The target is a DUF6968 domain-containing protein from Nocardia: MVPTACSLALADLHASRHRVAGMTTWELGEPVATRELRKGENSVTVVFGKPQQAEGGGYYCPVRVDGIEADPTTRAIFGMDSVQALIEAMSFAGRVLEATGEYTFEGGPDLGFPRG

The starting binder is a nanobody of 123 residues: EVQLLESGGGEVQPGGSLRLSCAASGFTVSDYPVSWYRQAPGKQREWVSTITFIGSTWYAESVKGRFTISRDNAKNTLYLQMSSLRAEDTAVYYCAKIGYGSNPLDVDEPDYWGQGTLVTVKP

Here is the predicted structure of the unmutated complex.
Amino acid sequence: MVPTACSLALADLHASRHRVAGMTTWELGEPVATRELRKGENSVTVVFGKPQQAEGGGYYCPVRVDGIEADPTTRAIFGMDSVQALIEAMSFAGRVLEATGEYTFEGGPDLGFPRG
Amino acid sequence: EVQLLESGGGEVQPGGSLRLSCAASGFTVSDYPVSWYRQAPGKQREWVSTITFIGSTWYAESVKGRFTISRDNAKNTLYLQMSSLRAEDTAVYYCAKIGYGSNPLDVDEPDYWGQGTLVTVKP
């Protein structure tokens, strides 16, 4: 696994010529929500940071997945306001993580994030 | 290869309407934020509207209430319905695919651009 360069390349970030998603380093900030998942024997935590105003307009919600790599990368997911940024971040995490087929929540493959 | 091909531009009277289309290939339009931008002669490119993968829509203040972004997933096509057009809407309109973790309001963030379609609103 190539965690730093491709930590946000969950199922979808294999383009070597293009900018790697999450290349800008984002800080998680204050955590506001978490979800505990399993990847085989390993405990994995999805952490959502407090949505914040983005420079240039809109809001972003930081999201990080802990328990896979020692130094996980935080990604920022954008929305028009703080609520939308949070909903977009949760939906993003759900879609990307469920697509791998590698994670379970409460023993099942439905990770319980909103789907839009 | 990702490609975006805009169409639907043309000349229109003030107060008129046009619908722009952006046919996408090489990716699924419902899987990414996709946006419209425009560039008037001698001006910087500016953001117009975004639709996110979950279907949320965002609009620049200058077009709110007049423009509507939408998509047709079966045709893999993005649309911009423009109404109540004004002379200041004259520009080349571009569609673009946004990467995850990128702010659509930043015109330097899109990964892929179309070639553009010209909209001229007569004075």

Numbering is sequential along each chain. The site spans a target helix bearing Glu88, Phe92 and Arg95, and the strands around Gly57 and Phe78. The binder meets it mainly through its CDR2 and CDR3 loops. All structures and binding outcomes are computed, not measured.

## Trial 1: position 112

Asparagine in place of Tyr112 alters a CDR3 residue with no stable target contact. The binder is expected to bind about as tightly. The pose shifts, but asparagine is equally unengaged, and the starting design remains the incumbent, the best so far.

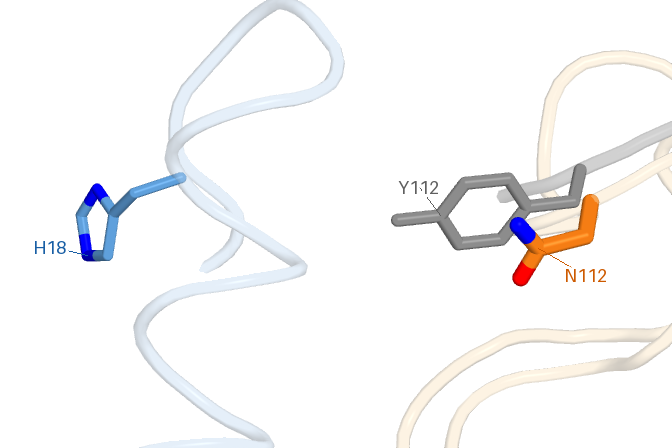
Asparagine (orange) in place of Tyr112 (gray), with target His18 (blue). In every panel, a dashed line is a polar contact in that particular model; the discussion ignores those that don't recur across predictions.

## Trial 2: positions 33 and 105

Phenylalanine stands in place of both Pro33, unengaged in CDR1, and Leu105, which touches target Gly57 from CDR3. The predicted hold tightens, and both replacements are carried forward. Phe33 meets target Glu88, while Phe105 covers target Gly57, Gly58, Gly79 and Met80. A flat ring plausibly suits the backbone that glycines leave exposed, although neither replacement is tested alone.

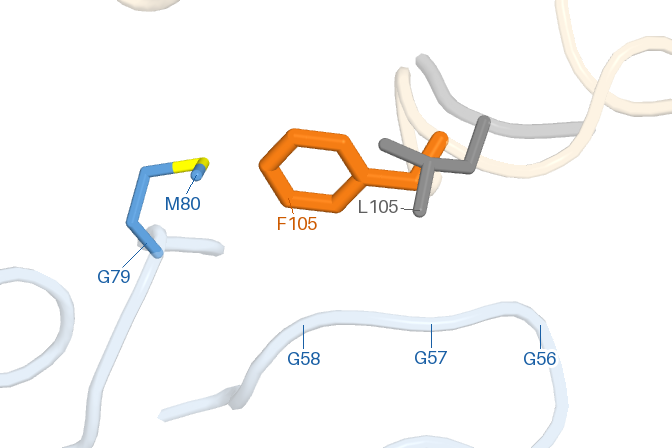
Phenylalanine in place of Leu105, with target Gly57, Gly58, Gly79 and Met80.

## Trial 3: position 100

Isoleucine in place of Tyr100 changes a CDR3 residue resting against target Phe92. Predicted binding is improved, giving a new incumbent. Isoleucine keeps that contact and adds target Arg75, though binder Phe53 leaves target Arg95. The compact, branched side chain may fit better here.

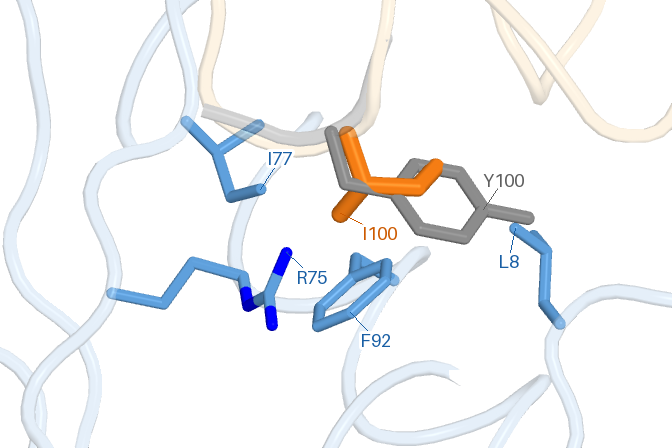
Isoleucine in place of Tyr100, the old binder superposed on the new pose, with target Arg75 and Phe92.

## Trial 4: positions 33 and 101

Tyrosine in place of Phe33 accompanies aspartate in place of Gly101. The old ring touches target Phe78 and Glu88; the CDR3 glycine grazes target Trp26 and Ala76 through Phe78. The pair has essentially no predicted effect and is not retained. Tyr33 and Asp101 hydrogen-bond to the target backbone at Phe78 and Ala76 respectively, and Asp101 forms a salt bridge with target Arg75. Desolvating these polar groups may offset the gains, and binder Trp58 loses its hydrogen bond to target Gln84.

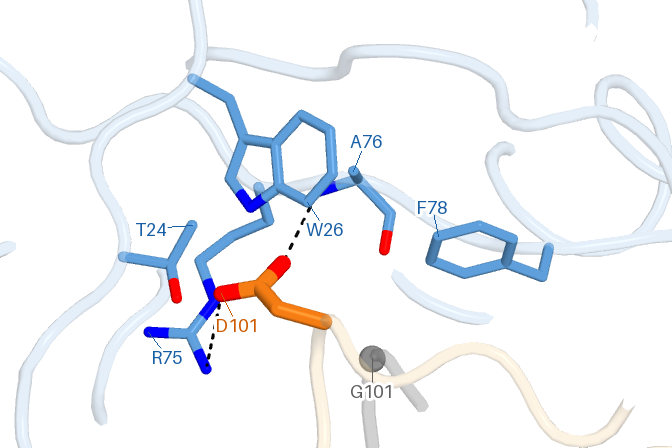
Aspartate in place of Gly101, with target Trp26, Arg75 and Ala76.

## Trial 5: positions 52 and 103

Tyrosine stands in place of Thr52 in CDR2, and valine in place of Asn103 in CDR3. The originals hydrogen-bond to target Glu88 and the Gly57 backbone, respectively. The pair makes the modelled binding far worse. The pose changes, with Tyr52 against target Phe78 and Glu88, and Val103 against target Glu69. Both hydrogen bonds disappear, suggesting a loss of polar anchoring.

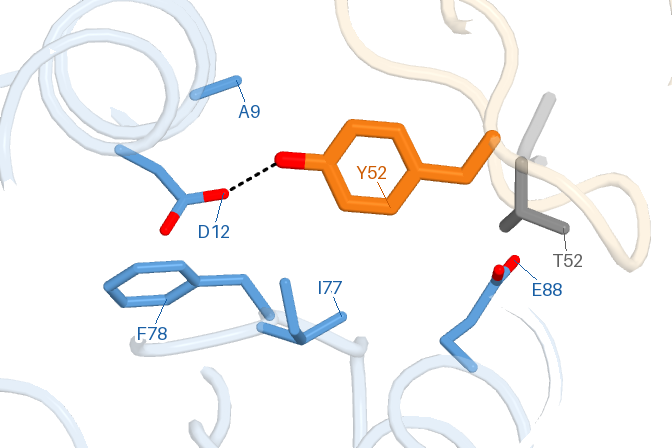
Tyrosine in place of Thr52, with target Phe78 and Glu88.

## Trial 6: positions 53 and 101

Arginine in place of Phe53, which contacts target Ile77 and Phe92 from CDR2, comes with valine in place of the lightly engaged Gly101. The binder is expected to bind far less tightly. No reliable pose emerges, so a charge in a hydrophobic patch and crowding at the strand are only conjectures.

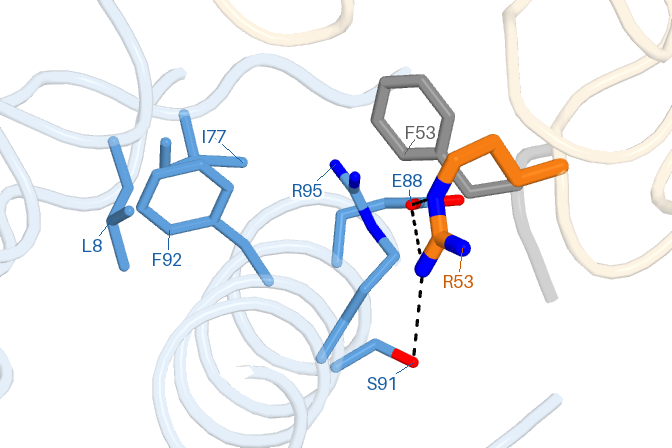
Arginine in place of Phe53, with target Ile77, Phe92 and Arg95.

## Trial 7: positions 33 and 100

Leucine in place of Phe33 and valine in place of Ile100 shrink the residues touching target Phe78 and Glu88, and Arg75 and Phe92, respectively. The predicted hold loosens greatly. Val100 keeps its partners and adds target Asp12 and Ser16, whereas Leu33 makes no lasting contact and several CDR2 contacts lapse. Loss of the ring is a plausible but unisolated cause.

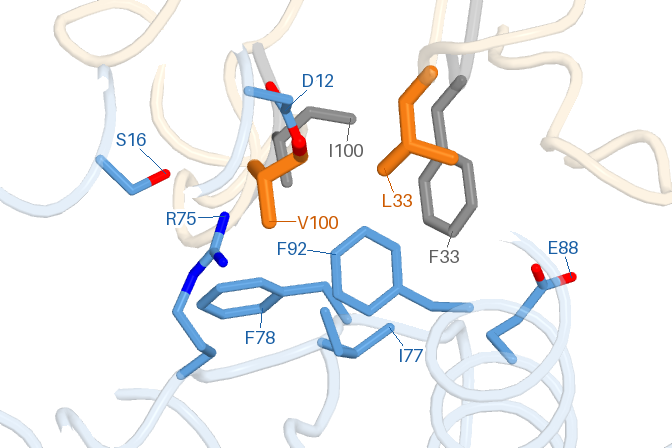
Valine in place of Ile100 and leucine in place of Phe33, with target Arg75, Phe78, Glu88 and Phe92.

## Trial 8: position 100

Leucine in place of Ile100 moves the branch point of the side chain touching target Arg75 and Phe92. Predicted binding is impaired. Leucine retains only Phe92, suggesting that shape matters beyond hydrophobicity.

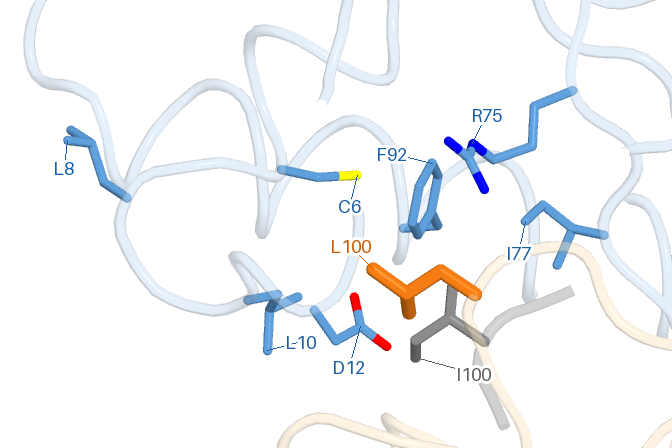
Leucine in place of Ile100, with target Arg75 and Phe92.

## Trial 9: position 58

Phenylalanine stands in place of Trp58, a CDR2 residue that spans target Phe78, Gly79, Met80, Gln84 and Glu88 and hydrogen-bonds to Gln84. The replacement is predicted to be unfavorable. The smaller ring loses Phe78, Glu88 and the hydrogen bond. Binder Ser56 now bonds to target Gln84, but apparently cannot compensate for the reduced coverage.

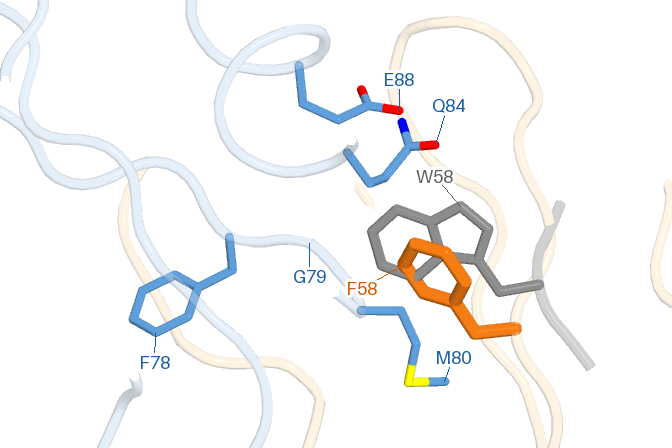
Phenylalanine in place of Trp58, with target Phe78, Met80, Gln84 and Glu88.

## Trial 10: position 106

Tyrosine in place of Asp106 enlarges a CDR3 residue that brushes target Gly56. The binder is predicted to bind far worse. Tyrosine lies against target Glu55 and Gly56 and bonds to the Glu55 backbone, but binder Trp58 loses target Glu88, and binder Phe105 loses target Gly79. The peripheral gain may disturb the central packing.

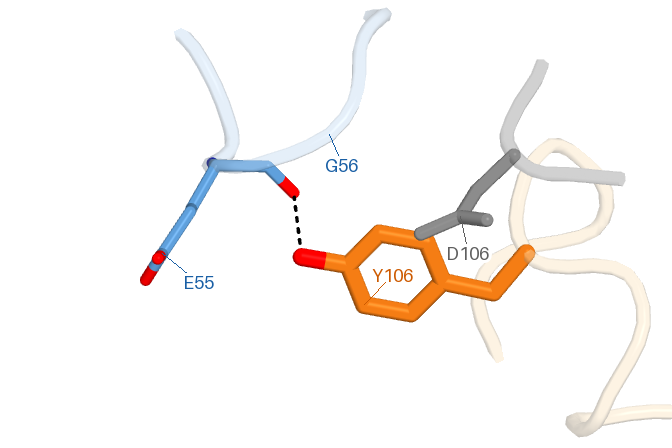
Tyrosine in place of Asp106, with target Glu55 and Gly56.

## Trial 11: position 52

Histidine in place of Thr52 exchanges the hydroxyl bonded to target Glu88 for a ring. The binder is expected to bind far less tightly. No trustworthy pose results, but together with the tyrosine variant this suggests little room for a ring.

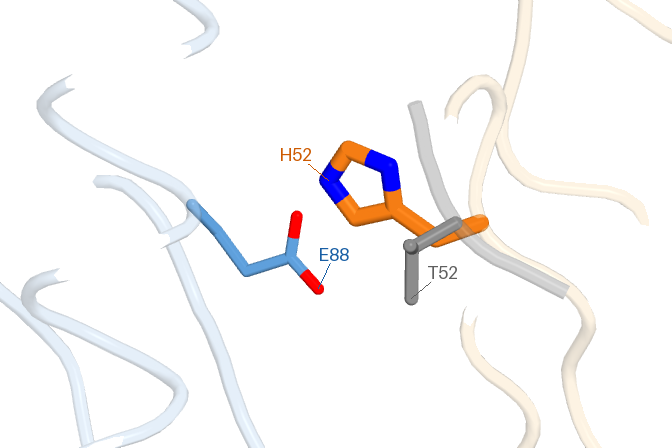
Histidine in place of Thr52, with target Glu88.

## Trial 12: position 100

Proline in place of Ile100 constrains the loop where it meets target Arg75 and Phe92. The predicted hold loosens. Proline keeps Phe92 but trades Arg75 for target Asp12. New backbone hydrogen bonds elsewhere seem insufficient to offset a poorer fit.

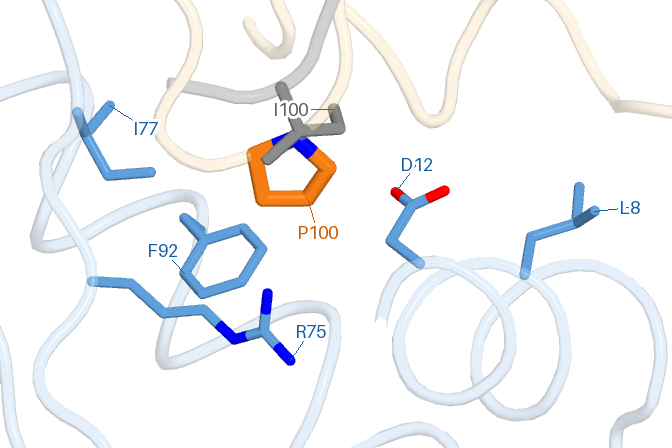
Proline in place of Ile100, with target Asp12, Arg75 and Phe92.

## Trial 13: positions 101 and 105

Valine stands in place of Gly101, beside target Ala76, and leucine in place of Phe105, over the target's glycine-rich patch. Predicted binding is severely impaired. Val101 touches target Arg75, Leu105 keeps only target Gly57, and CDR2 loses contacts. Both crowding by valine and reduced coverage by leucine could contribute.

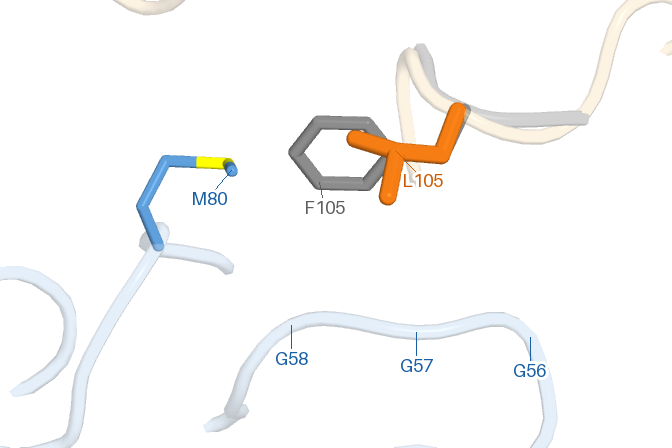
Leucine in place of Phe105, the old binder superposed on the new pose, with target Gly57, Gly58 and Met80.

## Trial 14: position 106

Lysine in place of Asp106 reverses the charge beside target Gly56. The replacement has little predicted effect, and the incumbent stands. Lysine rests against Gly56 and binder Asn103 bonds to the target's Glu55 backbone, while binder Ile100 loses target Arg75. Charge seems unimportant here, and the Arg75 contact alone probably does not explain isoleucine's advantage.

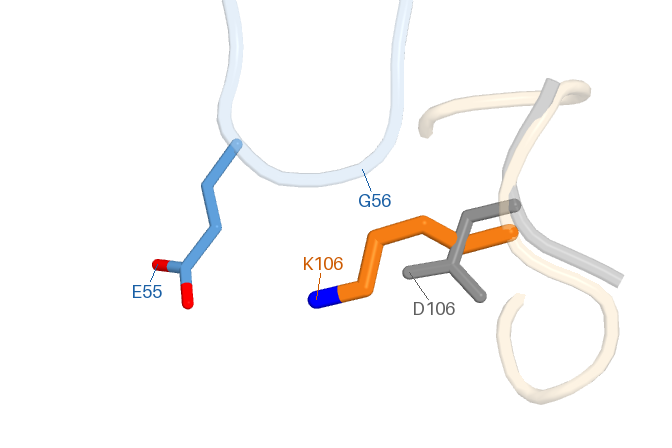
Lysine in place of Asp106, with target Glu55 and Gly56.

## Trial 15: positions 33 and 100

Valine stands in place of Phe33, the partner of target Phe78 and Glu88, and tryptophan in place of Ile100, the partner of target Arg75 and Phe92. Together they make the modelled binding worse. Val33 is unengaged, while Trp100 touches target Phe92 and Val96 and binder Phe53 trades target Ile77 for more of the helix. Either the missing ring or the added bulk may be responsible.

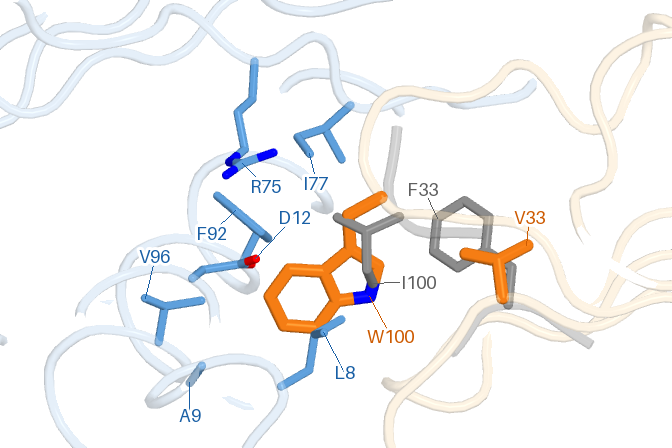
Tryptophan in place of Ile100 and valine in place of Phe33, with target Arg75, Phe92 and Val96.

## Trial 16: positions 101 and 102

Serine in place of Gly101 and leucine in place of Ser102 alter residues that only skim the target strand carrying Phe78. The binder is expected to bind more tightly, and both replacements enter the incumbent. Ser101 hydrogen-bonds to the backbone of target Ala76 through both backbone and side chain, while Leu102 still only grazes Phe78. These contacts point to serine, although its effect is not isolated.

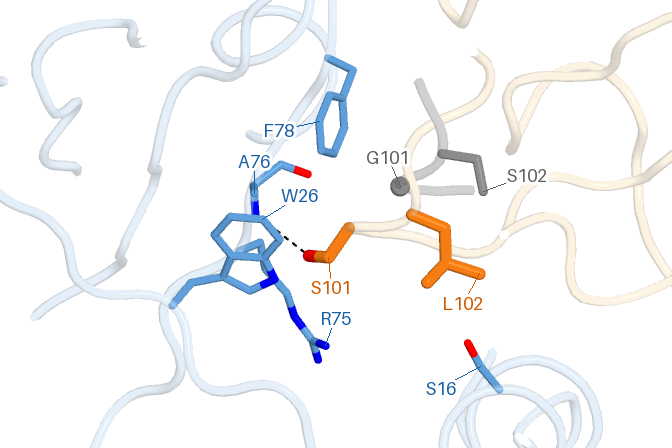
Serine in place of Gly101 and leucine in place of Ser102, with target Ala76 and Phe78.

## Trial 17: positions 105 and 111

Leucine in place of Phe105, over the target's glycine-rich patch, accompanies glutamate in place of Asp111, unengaged in CDR3. The predicted hold loosens. Leucine retains target Gly57 and Met80 but loses Gly58 and Gly79. Since Glu111 also makes no stable contact, the missing ring is the likelier cause.

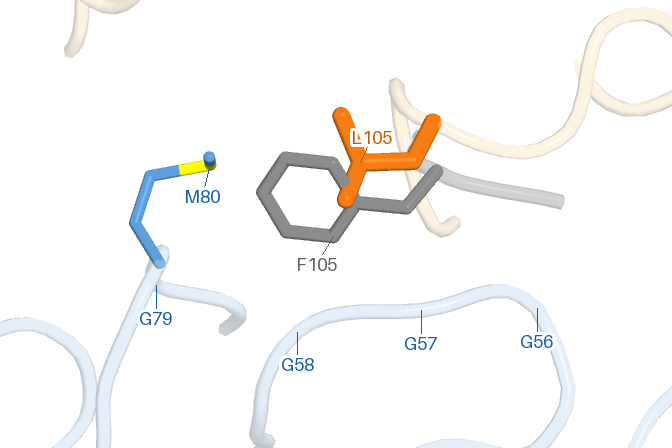
Leucine in place of Phe105, with target Gly57, Gly58, Gly79 and Met80.

## The resulting design

The best design is that of trial 16, predicted to bind far better than the start, with a confidently modelled interface. It carries Phe33, Ile100, Ser101, Leu102 and Phe105: EVQLLESGGGEVQPGGSLRLSCAASGFTVSDYFVSWYRQAPGKQREWVSTITFIGSTWYAESVKGRFTISRDNAKNTLYLQMSSLRAEDTAVYYCAKIGISLNPFDVDEPDYWGQGTLVTVKP

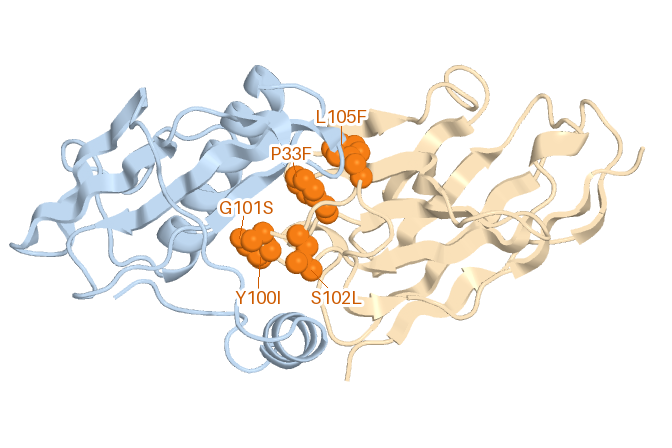
The final complex, with the target pale blue, the binder pale orange and side chains differing from the start as orange spheres.

The predictions favor a broad aromatic surface on the binder: Phe33 against target Phe78 and Glu88, Phe53 against target Ile77 and Phe92, Trp58 bridging strand and helix, and Phe105 over the target's glycines. At binder position 100, isoleucine fares best of the residues tried.

They also favor small polar side chains between these contacts. Binder Thr52 and Ser56 bond to target Glu88, while binder Ser101 and Asn103 bond to the target backbone at Ala76 and Gly57. Binder Asp31 adds a salt bridge to target Arg95, though its contribution is untested.

The predictions disfavor rings at binder positions 52 and 106 and a smaller ring at 58. On the weaker evidence of paired replacements, they also disfavor aliphatic residues at 33 and 105, arginine at 53, and valine at 101 or 103. New contacts appear to help little when they come at the expense of the central aromatic packing.